Nanobody substitutions against urease subunit gamma

Target, urease subunit gamma from Yersinia rohdei: MQLTPREVEKLMIYTLSDVAFKRKARGLKLNYPEAVSIITVTALEGARDGKSLEDVMKEASKVLTKDDVMEGVADLIPNVQVEAIFTDGSRLVTVHDPIK

Starting nanobody: DVQLVESGGGLVQPGGSLRLSCAASGRTFSRYIMGWFRQAPGKEREFIGAISRFSIIRYYALSEYGRFTISRDNSKNTLYLQMNSLRPEDTAVYYCAAGGDIFLARVSEAQYWGQGTLVTVSS

In silico complex, binder last:
């Protein structure tokens, strides 16, 4: 099987998200890359599920709270954008203040 | 090695716009997470934002409504920073950076730096 370089990037993000979800389930606080990967995968999966852009943005902004992450992580990145494929095409999902 | 050269800086009025470019040469541009940092006089170099290798993720330290937008064109080996609604506090030297294994958000994570381009926002 031959993956495009973009598909390889997506696979790396999904892999990190899997590790991050397992760590969260064990009660560990997430670092910055782990938190961003979960937010990103939530957006990618919501789009693939056929949800609207607005619903995906709302879900991605709720998937993590400050209690889920290490001190300082929530404030480091107040804006994350994810390029996701919706039923009507590729759109940019903007997640403002993604960890509340 | 990757060589990075910023351009597009200059004097602009408050409320104005600038587009900065960062031309990369050497190793394959698409292997790197790319980012923008800036350094105001007398201050530490601060993170502005970054974009993943194939633009799946963009992330920004500045919380204001997309005044700054990062993009890249891997076919031209060029990183861009679109700056809108500029304010005097945006006056700084702007640096292009390449690096980070997974993410790039701190000066210590950058492997390669450009020389910087000065942006001055003044009446």
């Amino acid at each position: 099987m031959q993956l495009t370089p973009r598909e390889v990037e997506k696979l790396m993000i999904y892999t990190l998200s899997d590790v991050a979800f397992k760590r969260k389930a064990r009660g560990l606080k997430l670092n910055y890359p782990e938190a961003v990967s979960i937010i990103t995968v939530t957006a990618l999966e919501g789009a693939r599920d056929g949800k609207s852009l607005e619903d995906v943005m709302k879900e991605a902004s709720k998937v993590l709270t400050k209690d889920d992450v290490m001190e300082g992580v929530a404030d480091l990145i107040p804006n994350v954008q994810v390029e996701a494929i919706f039923t009507d095409g590729s759109r940019l999902v903007t997640v403002h203040d993604p960890i509340k | 090695d990757v060589q990075l050269v910023e351009s597009g800086g200059g004097l602009v009025q408050p409320g104005g716009s600038l587009r900065l470019s960062c031309a990369a040469s050497g190793r394959t541009f698409s292997r790197y997470i790319m980012g923008w940092f800036r350094q105001a006089p007398g201050k530490e170099r601060e993170f502005i934002g970054a974009i993943s290798r194939f633009s799946i993720i963009r992330y920004y330290a500045l919380s204001e409504y997309g005044r700054f937008t990062i993009s890249r064109d891997n076919s031209k080996n060029t990183l861009y920073l679109q700056m809108n609604s500029l304010r005097p506090e945006d006056t700084a030297v702007y640096y292009c950076a390449a690096g980070g294994d997974i993410f790039l958000a701190r000066v210590s994570e950058a492997q390669y730096w450009g020389q910087g381009t000065l942006v001055t926002v003044s009446s």

The site on the target includes a helical stretch from P5 to L16, a second helix bearing Y32, P33, V36 and T40, the region around L76, and strands that include N79 to E83 and L92 to H96. The starting binder meets it mainly through its CDR2 and CDR3 loops. Residues are numbered sequentially along each chain, without an antibody numbering scheme. Every structure and outcome here comes from computation, and none from an experiment.

Problem: How does the starting design respond to R58V in CDR2?

Solution: The variant is a far poorer predicted binder. R58 makes a backbone-to-backbone hydrogen bond with target Q81, whereas the valine variant cannot be placed reliably on the target. Valine could in principle make the same bond, so that contact does not explain the loss. The starting design remains the running best.

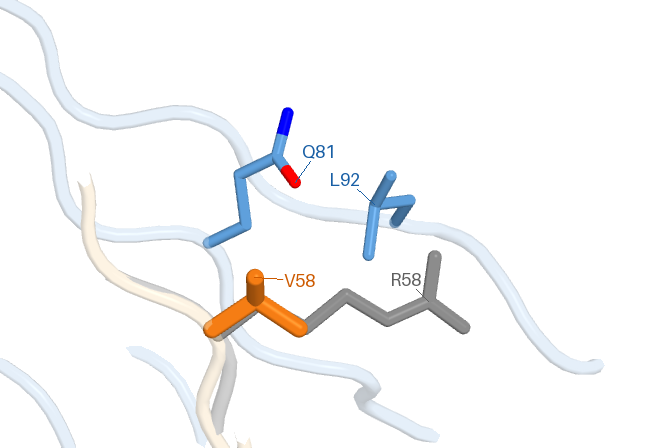
R58V near target Q81 and L92, with the old side chain in gray, the new one in orange and target residues in blue. In every panel, a dashed line is a polar contact in that particular model; some don't hold up in repeat predictions, and the text doesn't count them.

Problem: What happens when R53A in CDR2 is combined with A105R in CDR3?

Solution: The modelled interface improves, and this variant becomes the running best. Binder position 53 keeps its backbone hydrogen bond to target E9. A105 has no lasting contact, but the longer arginine reaches target Y32 and L76. That added contact may help, although this variant cannot divide the credit between the substitutions.

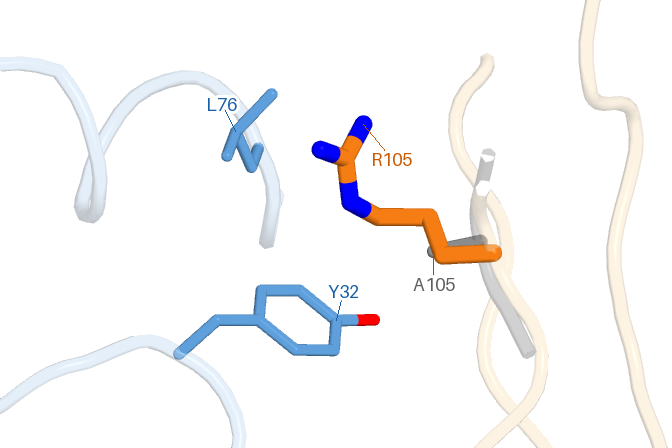
A105R beside target Y32 and L76.

Problem: What does F54M in CDR2 do?

Solution: It gives a better predicted binder and is carried forward. Like phenylalanine, methionine lies against target P5, R6 and E9, but its backbone hydrogen-bonds to R6 as well as E9. Hydrogen bonds also form from the binder's I56 backbone to target E9 and from framework Y65 to target H96. A flexible side chain may let the loop settle closer to the helix.

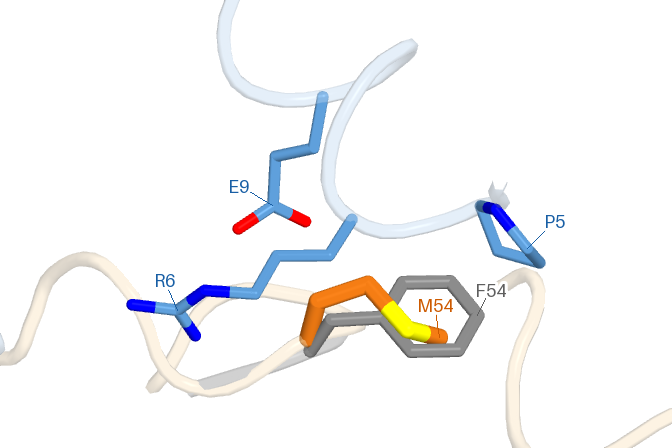
F54M with target P5, R6 and E9.

Problem: How does G99N in CDR3 fare?

Solution: The modelled interface improves, so N99 joins the running best. Neither residue makes steady contact with the target. Elsewhere, binder I57 gains contact with target V36 and binder F103 with L16, while binder R58 and Y59 lose contact with L92 and Y32, respectively. The effect is presumably indirect, perhaps because replacing glycine restricts the loop's shape.

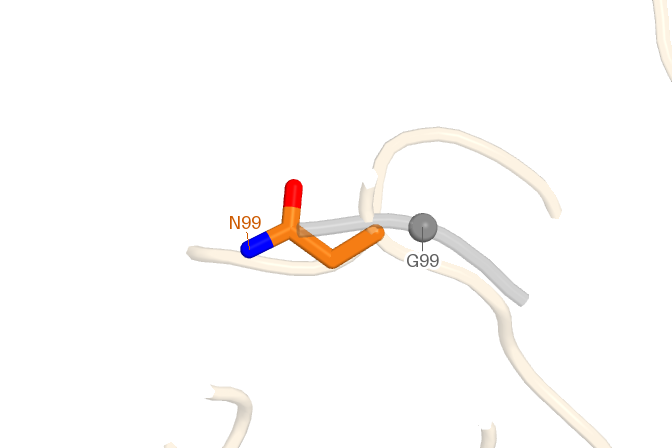
G99N, with no target residue close enough to draw.

Problem: What follows from M54T in CDR2?

Solution: This is a poorer predicted binder than the running best. Threonine still touches target P5 and R6 but trades packing against E9 for a side-chain hydrogen bond. Binder A53 and I56 lose their backbone bonds to E9, suggesting that the new bond disturbs a more useful network.

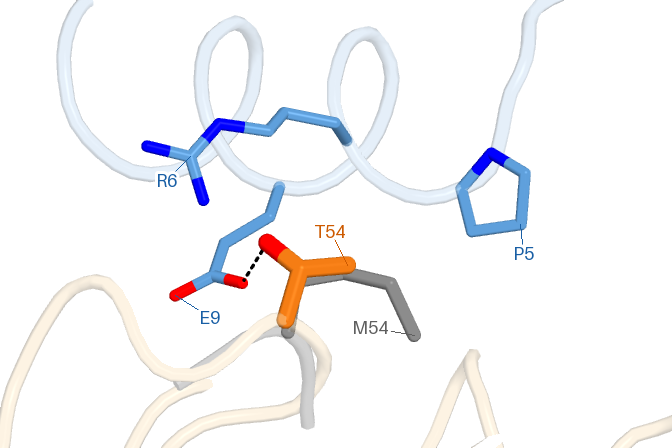
M54T with target P5, R6 and E9.

Problem: What is the effect of I56R in CDR2?

Solution: Predicted binding is far poorer. I56 nestles among target R6, E9, K10 and I13, with backbone hydrogen bonds to E9 and E83. With arginine, no dependable arrangement of the complex emerges. A long, positive side chain probably fits badly beside the target's positive R6 and K10.

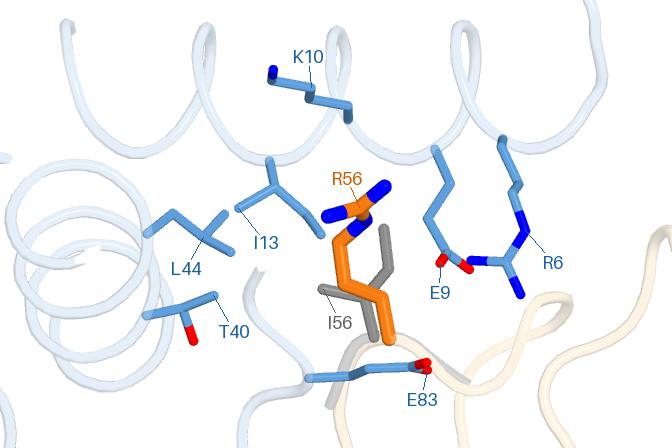
I56R among target R6, E9, K10, I13 and E83.

Problem: How do I56Y in CDR2 and E109M in CDR3 perform together?

Solution: The modelled interface deteriorates sharply. Tyrosine retains the target partners of I56. In the running best, binder E109 touches and hydrogen-bonds to target Y32, and methionine does neither. That loss is a plausible cause, though the pair leaves the effect of the bulky tyrosine unresolved.

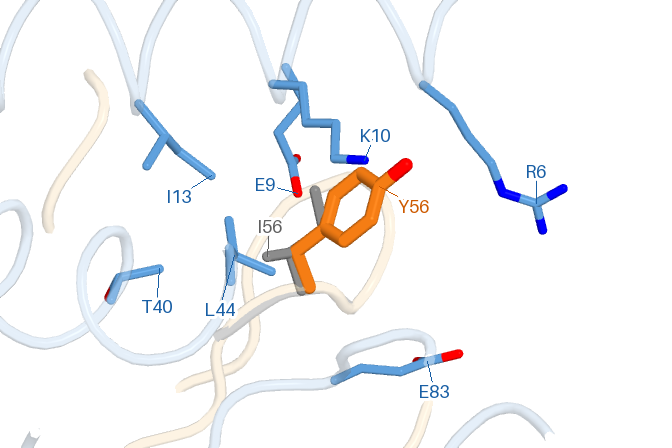
I56Y among target R6, E9, K10, I13 and E83.

Problem: What changes with R105Q in CDR3?

Solution: The result is a much poorer predicted binder. In the running best, R105 rests against target Y32 and L76, hydrogen-bonding through its backbone to Y32 and through its side chain to the L76 backbone. Glutamine keeps the packing but neither bond, and binder E109 also loses its bond to Y32. Arginine appears to help organize this patch.

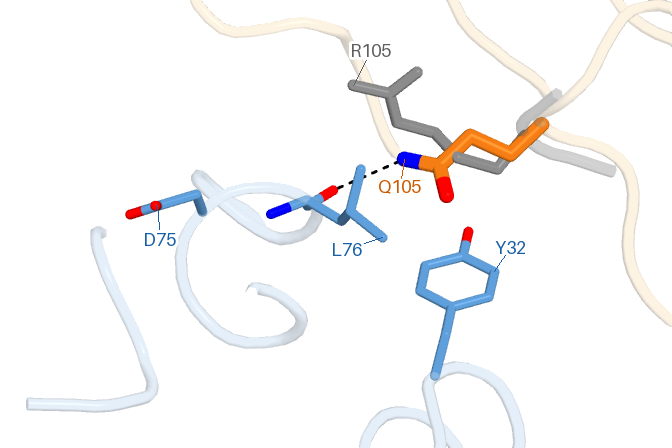
R105Q beside target Y32, D75 and L76.

Problem: What comes of pairing A53I with I57Y in CDR2?

Solution: The modelled interface deteriorates. Binder position 53 keeps its backbone bond to target E9. I57 sits against target I13, V36 and T40, whereas tyrosine exchanges V36 for E9, and neighbouring binder I56 loses contact with I13. The ring may be too large for this mostly nonpolar spot, but A53I could also contribute.

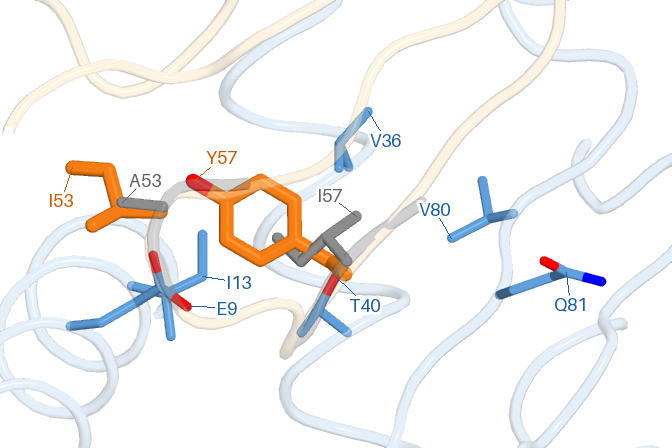
I57Y and A53I with target E9, I13, V36 and T40.

Problem: How does the running best respond to S52Y and I56V in CDR2?

Solution: It turns into a far poorer predicted binder. The small S52 hydrogen-bonds to target E9; tyrosine gives up that bond and leans on E9 and I13. Valine preserves the contacts of I56. The lost serine bond is the more visible suspect, though neither substitution is isolated.

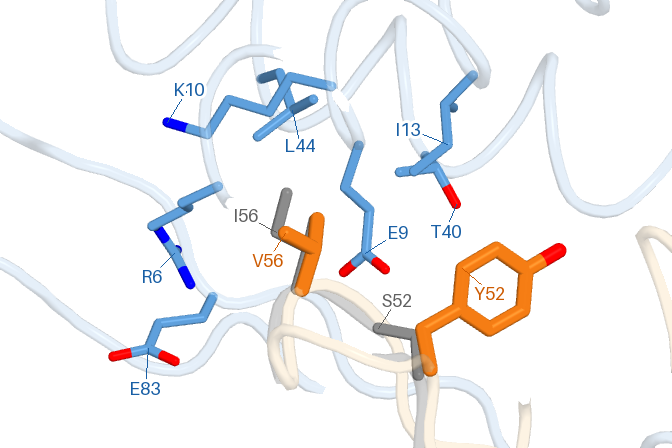
I56V and S52Y with target R6, E9, K10 and I13.

Problem: What does I57K in CDR2 do?

Solution: The modelled interface deteriorates greatly. Isoleucine fits against target I13, V36 and T40, while lysine only grazes these and E9 and Q81. Binder R105 also loses its hydrogen bonds to target Y32 and L76. Together with the tyrosine variant, this suggests that the spot prefers a compact, uncharged, hydrophobic side chain.

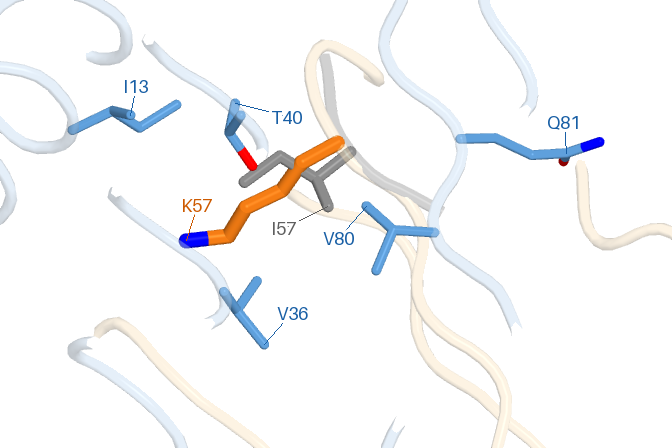
I57K near target I13, V36, T40 and Q81.

Problem: What happens when M54F and R105A restore two starting residues?

Solution: The variant is a poorer predicted binder. In CDR2, phenylalanine lacks methionine's backbone bond to target R6. In CDR3, alanine still touches target Y32 and L76 but has no side-chain group to bond with the L76 backbone. Both losses agree with earlier variants, although their shares cannot be separated here.

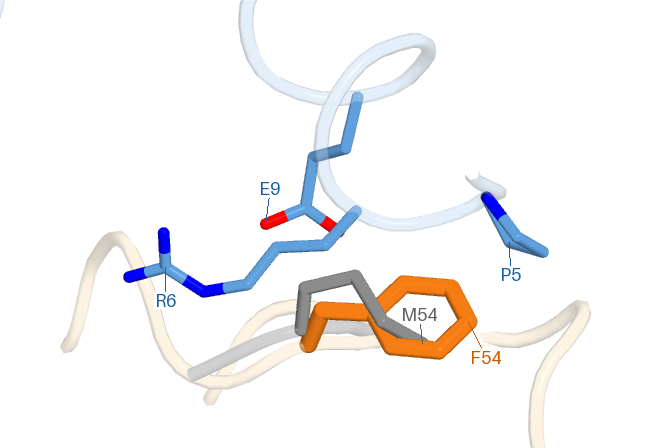
M54F with target P5, R6 and E9.

Problem: What happens when A53R alone restores a starting residue in CDR2?

Solution: Predicted binding becomes much poorer. The backbone bond to target E9 persists, so the local contact offers no explanation. Farther away, binder I57 loses target V36 and binder F103 loses L16, hinting that arginine shifts how the loops sit. This reversal shows that alanine is favored over arginine in the running best.

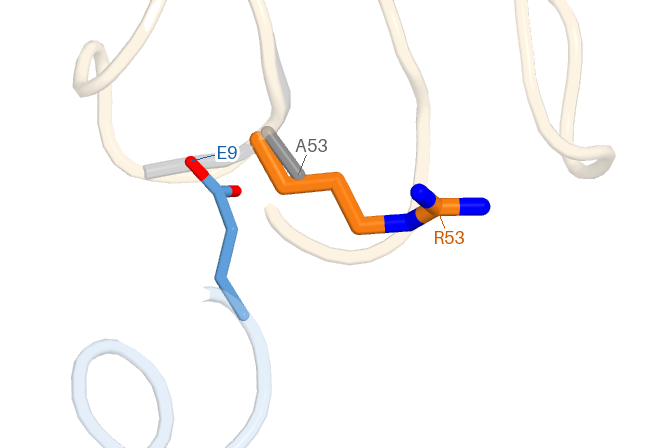
A53R beside target E9.

Problem: How do F103D and R106L in CDR3 fare?

Solution: The modelled interface deteriorates severely. F103 spreads over target L16, Y32, P33 and V36, while aspartate reaches only Y32. Leucine loses the contact that R106 makes with Y32, and binder E109 lets go of Y32 too. A small charged group is probably a poor match for this hydrophobic surface, but either substitution may contribute.

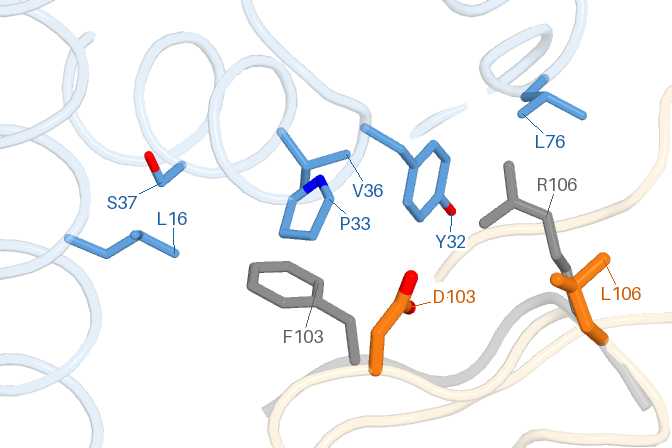
F103D and R106L with target L16, Y32, P33 and V36.

Problem: What is the effect of E109L in CDR3?

Solution: It makes a far poorer predicted binder. Leucine cannot reproduce glutamate's hydrogen bond to target Y32 and finds no stable contact. Binder I57 and F103 lose some packing, and R105 loses its backbone bond to Y32, so the glutamate may steady more than its own corner.

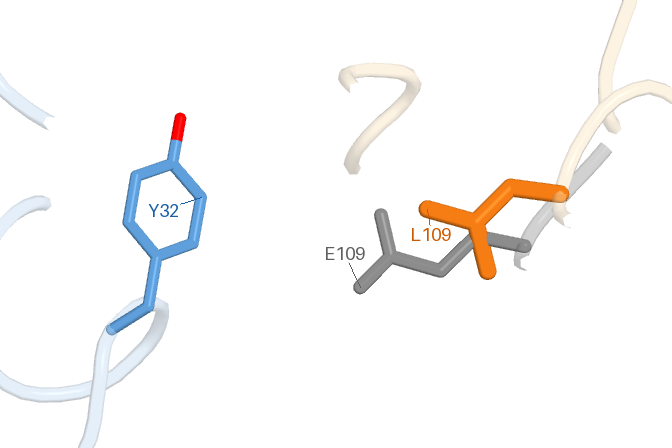
E109L beside target Y32.

Problem: What follows from Y59R in CDR2?

Solution: The modelled interface deteriorates. Y59 only brushes target Y32, N79 and V80, whereas arginine hydrogen-bonds to Y32 and presses against Y32 and V36. However, binder R105 loses its bonds to Y32 and L76, and R106 loses contact with Y32. The new arginine seems to compete with the CDR3 arginines around that ring.

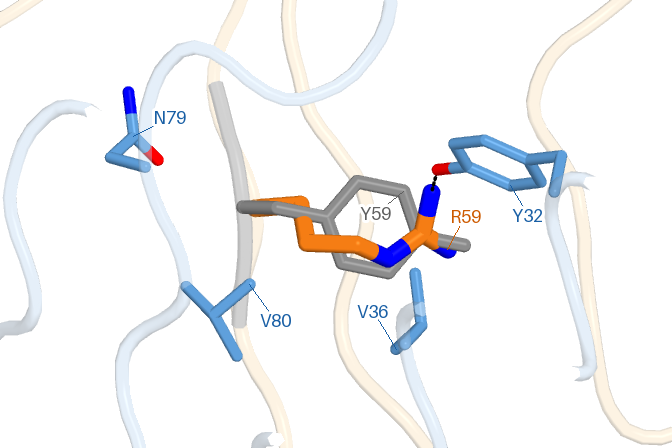
Y59R with target Y32, V36, N79 and V80.

Problem: What comes of combining A53N and I56N in CDR2?

Solution: This is a much poorer predicted binder. A53 and I56 both bond to target E9 through their backbones, and I56 also covers part of that helix. The variant yields no trustworthy placement, so its contacts are unknown. Losing hydrophobic bulk at position 56 is one possible cause, and enlarging position 53 is another.

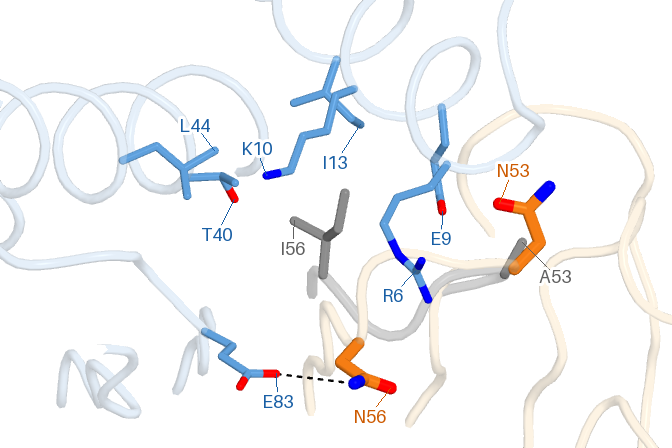
I56N and A53N with target R6, E9, K10 and I13.

Problem: How does E109M in CDR3 perform alone?

Solution: The modelled interface deteriorates sharply. Glutamate's contacts with target Y32 vanish, and binder R105 loses its bond to Y32 and its hold on L76. E109M is thus enough to cause a large loss without its earlier partner, I56Y. Both methionine and leucine point to a need for a hydrogen-bonding side chain here.

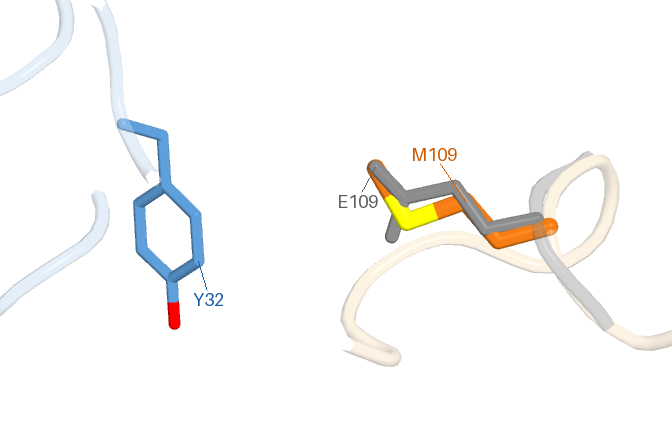
E109M beside target Y32.

Problem: What changes with R105I in CDR3?

Solution: The variant is a poorer predicted binder. Isoleucine stays against target Y32 and L76 but lacks arginine's hydrogen bonds to them. The setback is smaller than with glutamine, perhaps because a nonpolar side chain suits the remaining packing better.

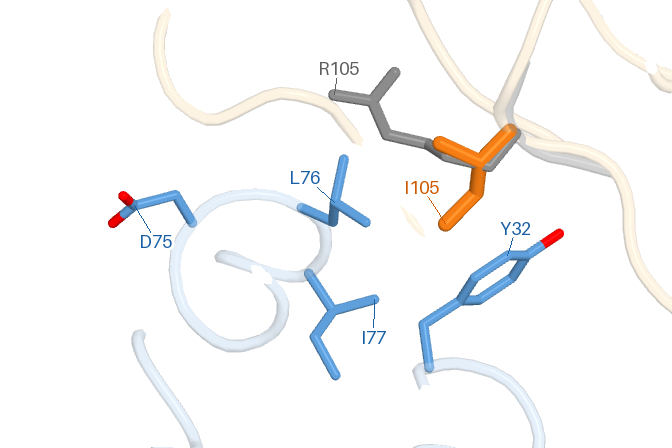
R105I beside target Y32, D75, L76 and I77.

The best design overall carries R53A, F54M, G99N and A105R. It is a far better predicted binder than the start, and its interface is modelled with confidence.

Its sequence: DVQLVESGGGLVQPGGSLRLSCAASGRTFSRYIMGWFRQAPGKEREFIGAISAMSIIRYYALSEYGRFTISRDNSKNTLYLQMNSLRPEDTAVYYCAANGDIFLRRVSEAQYWGQGTLVTVSS

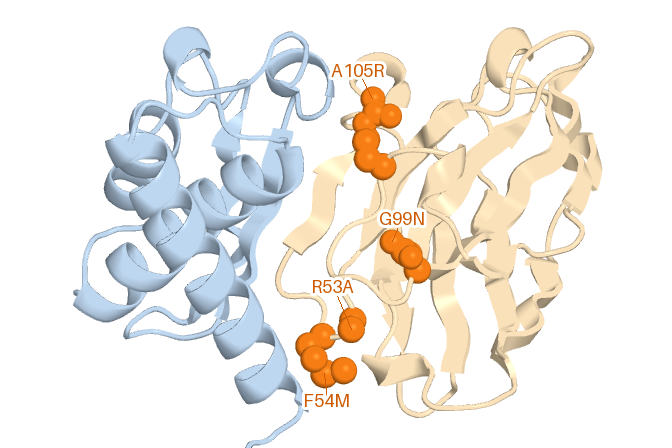
The whole final complex, with the target in pale blue, the binder in pale orange and side chains that differ from the start as orange spheres.

In CDR2, the predictions favor a hydrogen-bond network around target E9, supported by hydrophobic packing. That means a small hydroxyl-bearing S52, alanine over arginine at 53, and flexible methionine over phenylalanine or threonine at 54. Isoleucines at 56 and 57 fit against the target helices, while the backbones of binder I56, R58 and Y60 bond to target E83, Q81 and N79. Framework L62 and Y65 extend the contact to target P78 and H96.

In CDR3, the predictions favor surrounding target Y32. Aromatic F103 covers the adjoining hydrophobic surface, R105 bridges Y32 and L76, R106 rests against Y32, and E109 hydrogen-bonds to it. Asparagine is preferred to glycine at 99, despite making no steady target contact.

The predictions argue against charged residues at binder positions 56 and 57, and probably 103, and against nonpolar replacements for E109, valine at 58 and, less certainly, large rings at 52 or 57. They also disfavor a new hydrogen bond that comes at the expense of those already surrounding target E9 or Y32.